# An antibody meets a winged helix

Near the end of one helix in this target, a winged helix-turn-helix transcriptional regulator from Actinomycetes, sits a glutamate that the starting antibody Fv surrounds with heavy-chain residues. Every structure and binding effect described here is computed, and none is measured.

Target sequence: MCASRGVLQHVTGRWSALIVVALLENNAPMRFAAIRRRVDGISDRMLSQTLGQIEREGIVVRTVHSTIPPHVEYGLTALGQKIAEPLTALIGIIESELPHVLAAQKAFDDADERRS

Starting antibody: VH: EVQLQESGPSLVKPSQTLSLTCSVTGDSILTRMWSWIRKFPGNKLEYMGYISLREITKYHPSLKSRISITRDTSKNQHYLQLSSVTTEDTATYYCANFFLTYWGEGTLVTVSA VL: DIVLTQSPATLSVTPGDSVSLSCRASQSISTYLHWYQQKSHESPRLLIKYASDLQSGIPSRFSGSGSGTDFTLSINSVETEDFGMYFCQQSLQGPRTFGGGTKLEIK

Antibody residues are marked HC (heavy chain) or LC (light chain) and numbered sequentially along each chain; unmarked residues belong to the target. Each mutant is built from and compared with the reference, the best design so far.

## Around Leu24 and Glu25

What comes of changing HC phenylalanine 98 to leucine and LC tyrosine 50 to glutamate? The phenylalanine touches Leu24 and Asn27; the tyrosine lies against Ala78, Gln81 and Lys82, hydrogen-bonding to Gln81. The predicted effect is strongly negative. HC Leu98 keeps only Leu24 and LC Glu50 only Ala78, suggesting that the rings supply useful surface.

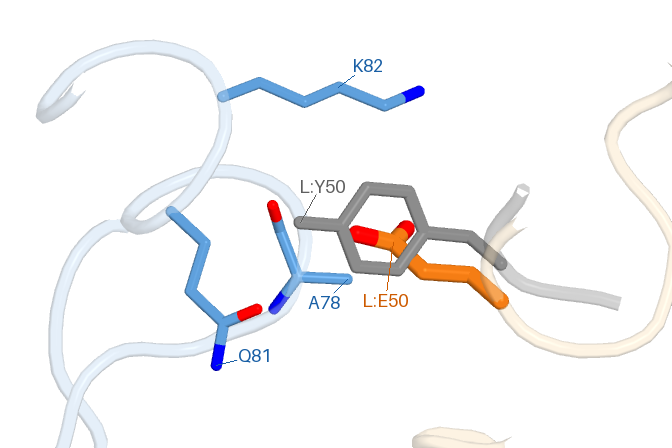
LC tyrosine 50 to glutamate beside Ala78, Gln81 and Lys82, with the old side chain gray, the new orange and the target's residues blue. In every panel, a dashed line is a polar contact in that particular model; a bond that most other predictions lack is treated as absent in the text.

How about HC lysine 58 to arginine with HC phenylalanine 98 to glycine? The lysine hydrogen-bonds to Asn26, next to the phenylalanine's partner Asn27. This mutant is expected to reduce affinity. The arginine keeps the bond but approaches the like-charged Arg38, while glycine makes no steady contact; either could be costly.

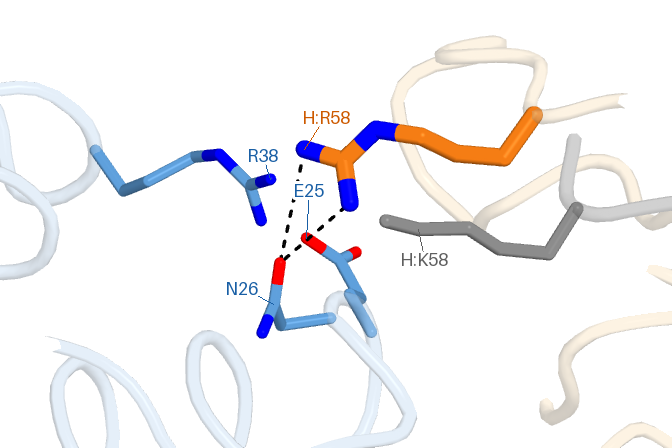
HC lysine 58 to arginine, with Glu25, Asn26 and Arg38.

What follows from HC arginine 54 to aspartate and HC phenylalanine 99 to histidine? The arginine salt-bridges Glu25 and bonds to Arg38's backbone, despite their shared charge; the phenylalanine touches Leu24 and Glu85. The pair is computed to be highly unfavorable. No reliable pose emerges, so repulsion between the aspartate and Glu25 is only a guess.

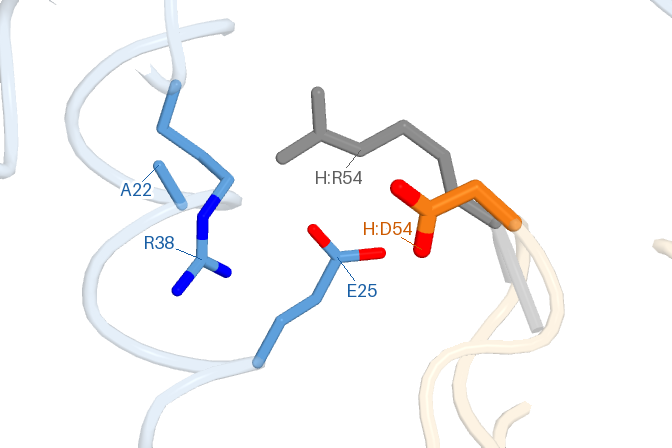
HC arginine 54 to aspartate, laid onto the reference pose near Ala22, Glu25 and Arg38.

And HC tyrosine 50 to valine with HC phenylalanine 99 to leucine? This tyrosine bonds to Glu25's backbone and touches Asn27, while the phenylalanine meets Leu24 and Glu85. The mutant is far inferior by the score. Its placement is uncertain, though removing two rings plausibly leaves gaps.

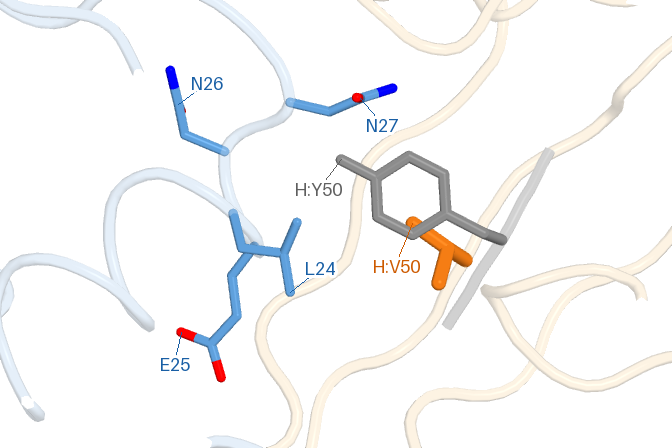
HC tyrosine 50 to valine, with Leu24, Glu25, Asn26 and Asn27.

## From Ala78 to Thr88

What happens with LC tyrosine 50 to phenylalanine and LC aspartate 53 to glutamate? The tyrosine hydrogen-bonds to Gln81, and the aspartate salt-bridges Lys82. The predicted effect is neutral, and the reference stays. The ring's packing and the salt bridge survive, so the lost hydroxyl seems dispensable.

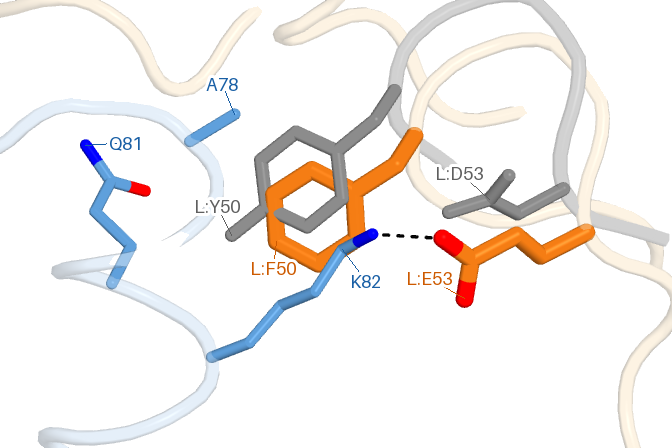
LC tyrosine 50 to phenylalanine and LC aspartate 53 to glutamate, with Ala78, Gln81 and Lys82.

What if LC tyrosine 50 to phenylalanine instead accompanies HC leucine 53 to lysine? The leucine rests against Thr88. This combination is predicted to destabilize the complex. The lysine only grazes its neighbors, and HC Ser52 and HC Arg54 each lose a hydrogen bond to Glu25. Since the phenylalanine was tolerated before, lysine is the likelier cause.

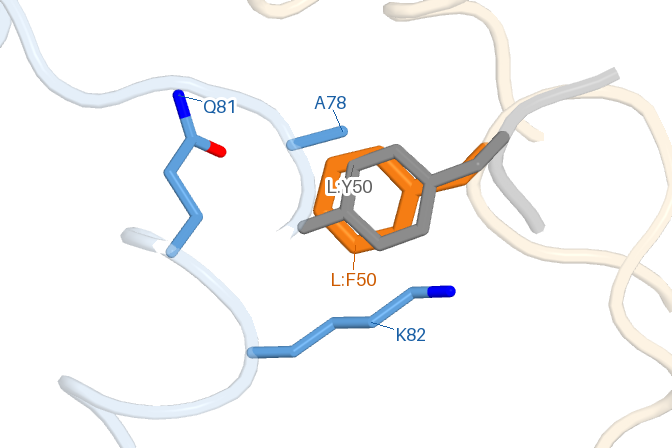
LC tyrosine 50 to phenylalanine, with Ala78, Gln81 and Lys82.

How do HC arginine 54 to serine and LC tyrosine 32 to alanine fare? The arginine engages Glu25 and Arg38; the tyrosine bonds to the backbones of Leu76 and Ala78 and touches Thr77 and Gln81. Together they are expected to enhance affinity greatly, and this mutant becomes the reference.

The serine hydrogen-bonds to Glu25 through both backbone and side chain, without putting positive charge beside Arg38. The alanine makes little contact, but LC Leu92 gains a bond to Gln81, and LC Gly94 and LC Arg96 gain bonds to Asn27. Less bulk may let that loop settle closer, though neither substitution is tested alone.

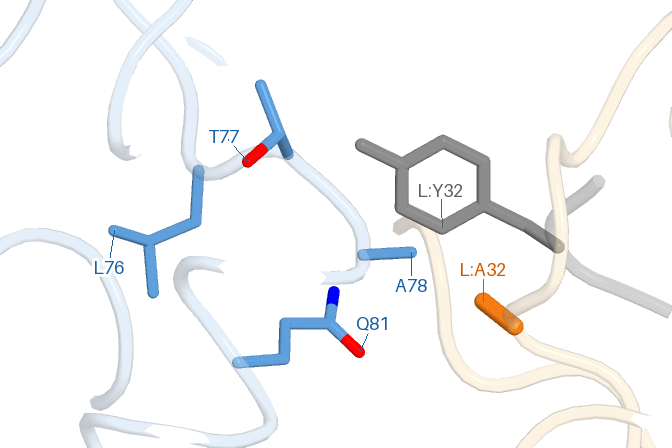
LC tyrosine 32 to alanine, with Leu76, Thr77, Ala78 and Gln81.

## Glu25, Asn27 and the Ala78 edge

What about HC serine 52 to tyrosine with LC leucine 92 to valine? The serine hydrogen-bonds to Glu25, and the leucine's backbone to Gln81. The result is computed to be very unfavorable. The tyrosine reaches the backbones of Glu25 and Asn26, but HC Ser54 loses both its bonds to Glu25, perhaps through crowding. The valine also loses the Gln81 bond.

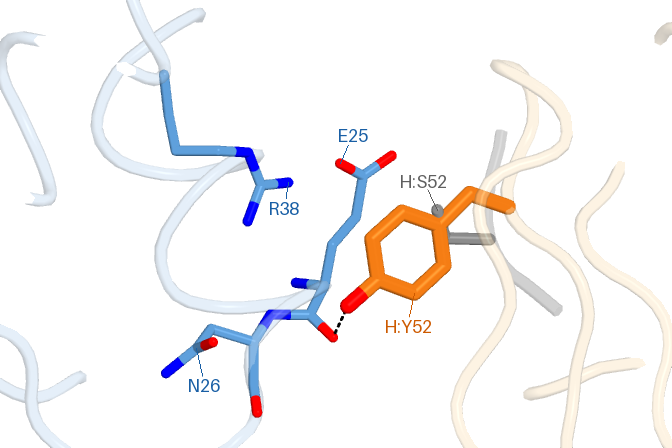
HC serine 52 to tyrosine, with Glu25, Asn26 and Arg38.

Where do HC arginine 32 to histidine and LC serine 30 to aspartate lead? The arginine, initially paired with Glu85, has no steady contact in this reference, and the serine just brushes Ala78. The predicted effect is positive, and both substitutions carry forward. The histidine makes no steady contact either, while the aspartate touches Ala78 and bonds to its backbone, a plausible source of the gain. HC Leu53 also reaches Ile91.

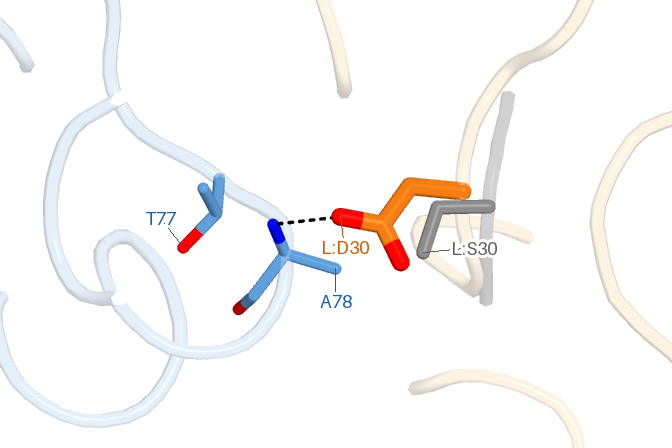
LC serine 30 to aspartate, with Thr77 and Ala78.

What results from HC leucine 53 to phenylalanine and LC arginine 96 to tyrosine? The leucine contacts Thr88 and Ile91, and the arginine hydrogen-bonds to Asn27. The mutant is inferior by the score. Phenylalanine trades Ile91 for Gly92, while tyrosine merely touches Asn27. LC Ser91 also loses its bond to Asn27, so a thinner polar network may be responsible.

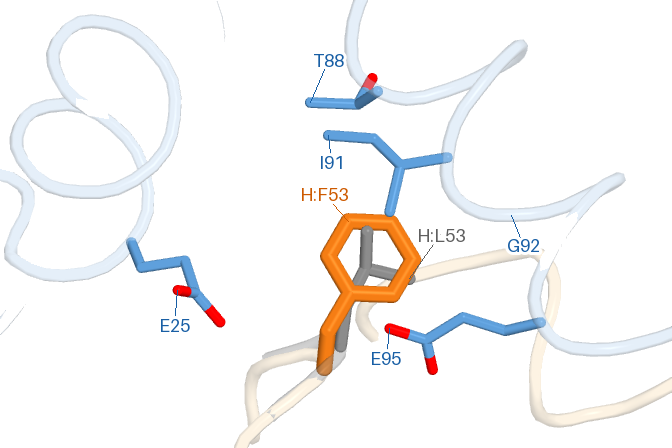
HC leucine 53 to phenylalanine, with Glu25, Thr88, Ile91, Gly92 and Glu95.

How does the complex respond to HC tyrosine 50 to leucine and LC arginine 96 to proline? The old residues bond to Glu25's backbone and to Asn27, respectively. The pair is expected to reduce affinity. Both bonds vanish, as does LC Ser91's to Asn27, probably because neither new side chain can donate a hydrogen bond.

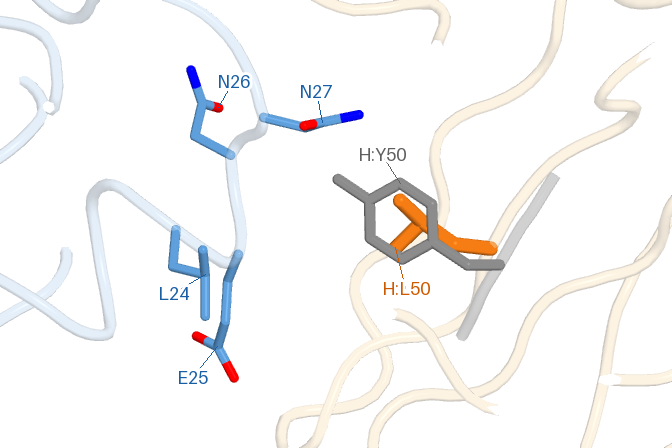
HC tyrosine 50 to leucine, with Leu24, Glu25, Asn26 and Asn27.

And HC serine 52 to glutamine with LC aspartate 30 to asparagine? The serine bonds to Glu25, the aspartate to Ala78's backbone. Here the predicted effect is negative. Glutamine reaches Arg38 and Glu25's backbone, but HC Ser54 again loses its Glu25 bonds, and asparagine drops the Ala78 bond. The new bonds apparently fail to compensate.

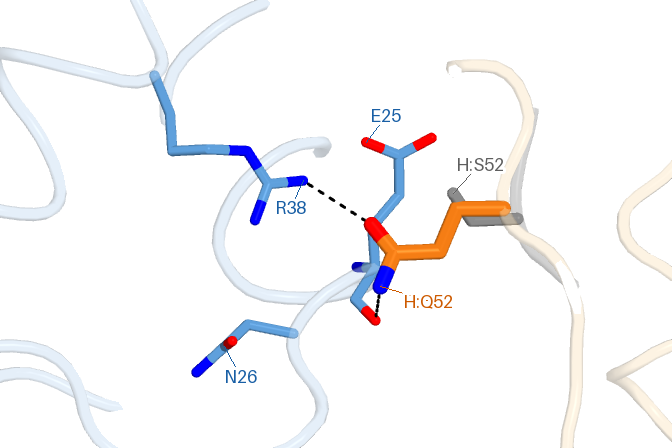
HC serine 52 to glutamine, with Glu25, Asn26 and Arg38.

What about HC serine 52 to aspartate and LC serine 91 to aspartate? The HC serine bonds to Glu25, the LC serine to Asn27 and Gln81. These substitutions are predicted to destabilize the complex. HC Asp52 salt-bridges Arg38 but sits near the like-charged Glu25, and LC Asp91 loses its backbone bond to Gln81. All three replacements of HC Ser52 coincide with HC Ser54 releasing Glu25, suggesting that the serines work together.

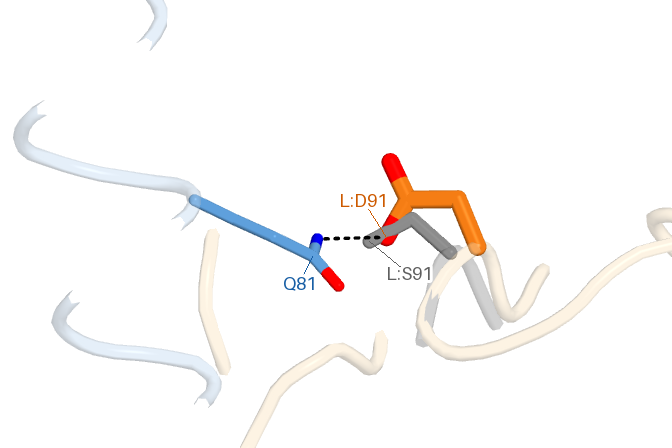
LC serine 91 to aspartate, with Gln81.

## The Gly92 to Ser96 stretch

What happens with HC threonine 31 to lysine and HC isoleucine 56 to leucine? The threonine touches Gly92 and Ile93, and the isoleucine Arg38. Computed affinity is essentially unchanged, so the reference stays. Lysine extends to Ser96 and leucine shifts to Glu25, with no evident net benefit.

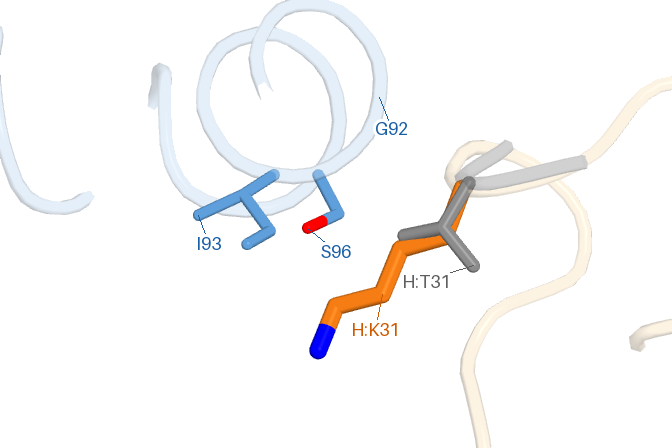
HC threonine 31 to lysine, with Gly92, Ile93 and Ser96.

How about HC threonine 31 to glutamine with HC phenylalanine 99 to histidine? The threonine meets Gly92 and Ile93, the phenylalanine Leu24, Glu85 and Thr88. The mutant is level with the reference by the score and is not kept. Glutamine adds a bond to Ser96 while histidine retains only Glu85, so gain and loss may cancel. Histidine's tolerance here hints that HC Asp54 drove the earlier large decline.

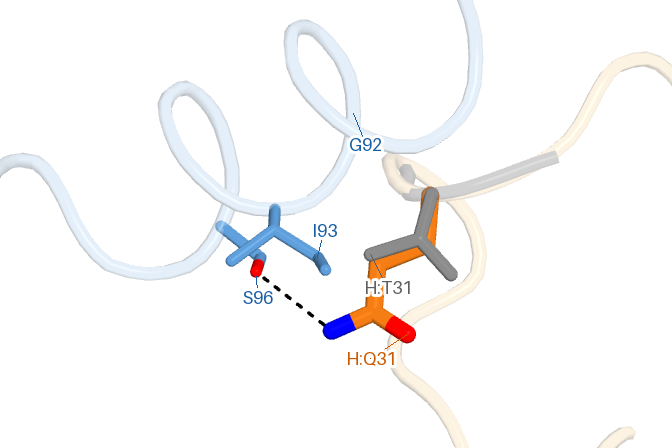
HC threonine 31 to glutamine, with Gly92, Ile93 and Ser96.

## The whole interface

The best design combines HC arginine 32 to histidine, HC arginine 54 to serine, LC serine 30 to aspartate and LC tyrosine 32 to alanine. It is far superior to the start by the score, with a confidently predicted interface.

Final antibody: VH: EVQLQESGPSLVKPSQTLSLTCSVTGDSILTHMWSWIRKFPGNKLEYMGYISLSEITKYHPSLKSRISITRDTSKNQHYLQLSSVTTEDTATYYCANFFLTYWGEGTLVTVSA VL: DIVLTQSPATLSVTPGDSVSLSCRASQSIDTALHWYQQKSHESPRLLIKYASDLQSGIPSRFSGSGSGTDFTLSINSVETEDFGMYFCQQSLQGPRTFGGGTKLEIK

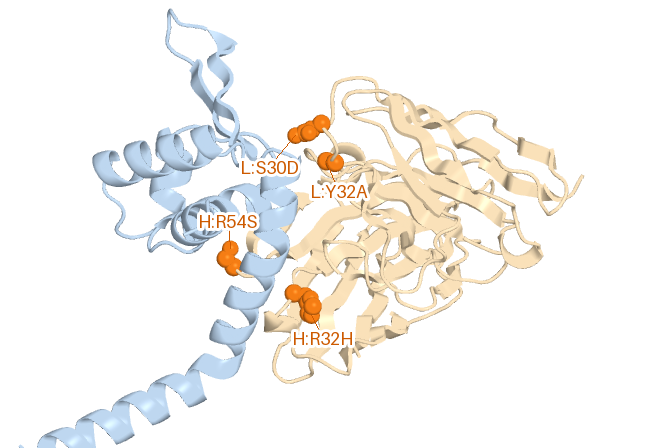
The final complex, with the target pale blue, the antibody pale orange and side chains that differ from the start as orange spheres.

With the caution that substitutions come in pairs, the predictions favor neutral hydrogen-bond donors around Glu25: small serines at HC 52 and 54, and tyrosine at HC 50. They favor leucine at HC 53 against Thr88 and Ile91, and rings at HC 98 by Leu24 and LC 50 by Gln81 and Lys82.

On the light chain, they favor alanine at 32, aspartate at 30 for Ala78's backbone, and LC Ser91 and LC Arg96 bonding to Asn27. An acid at LC 53 pairs with Lys82, while HC 31 appears permissive. They argue against acids beside Glu25, larger residues at HC 52, and trading away the hydrogen bonds to Glu25 and Asn27.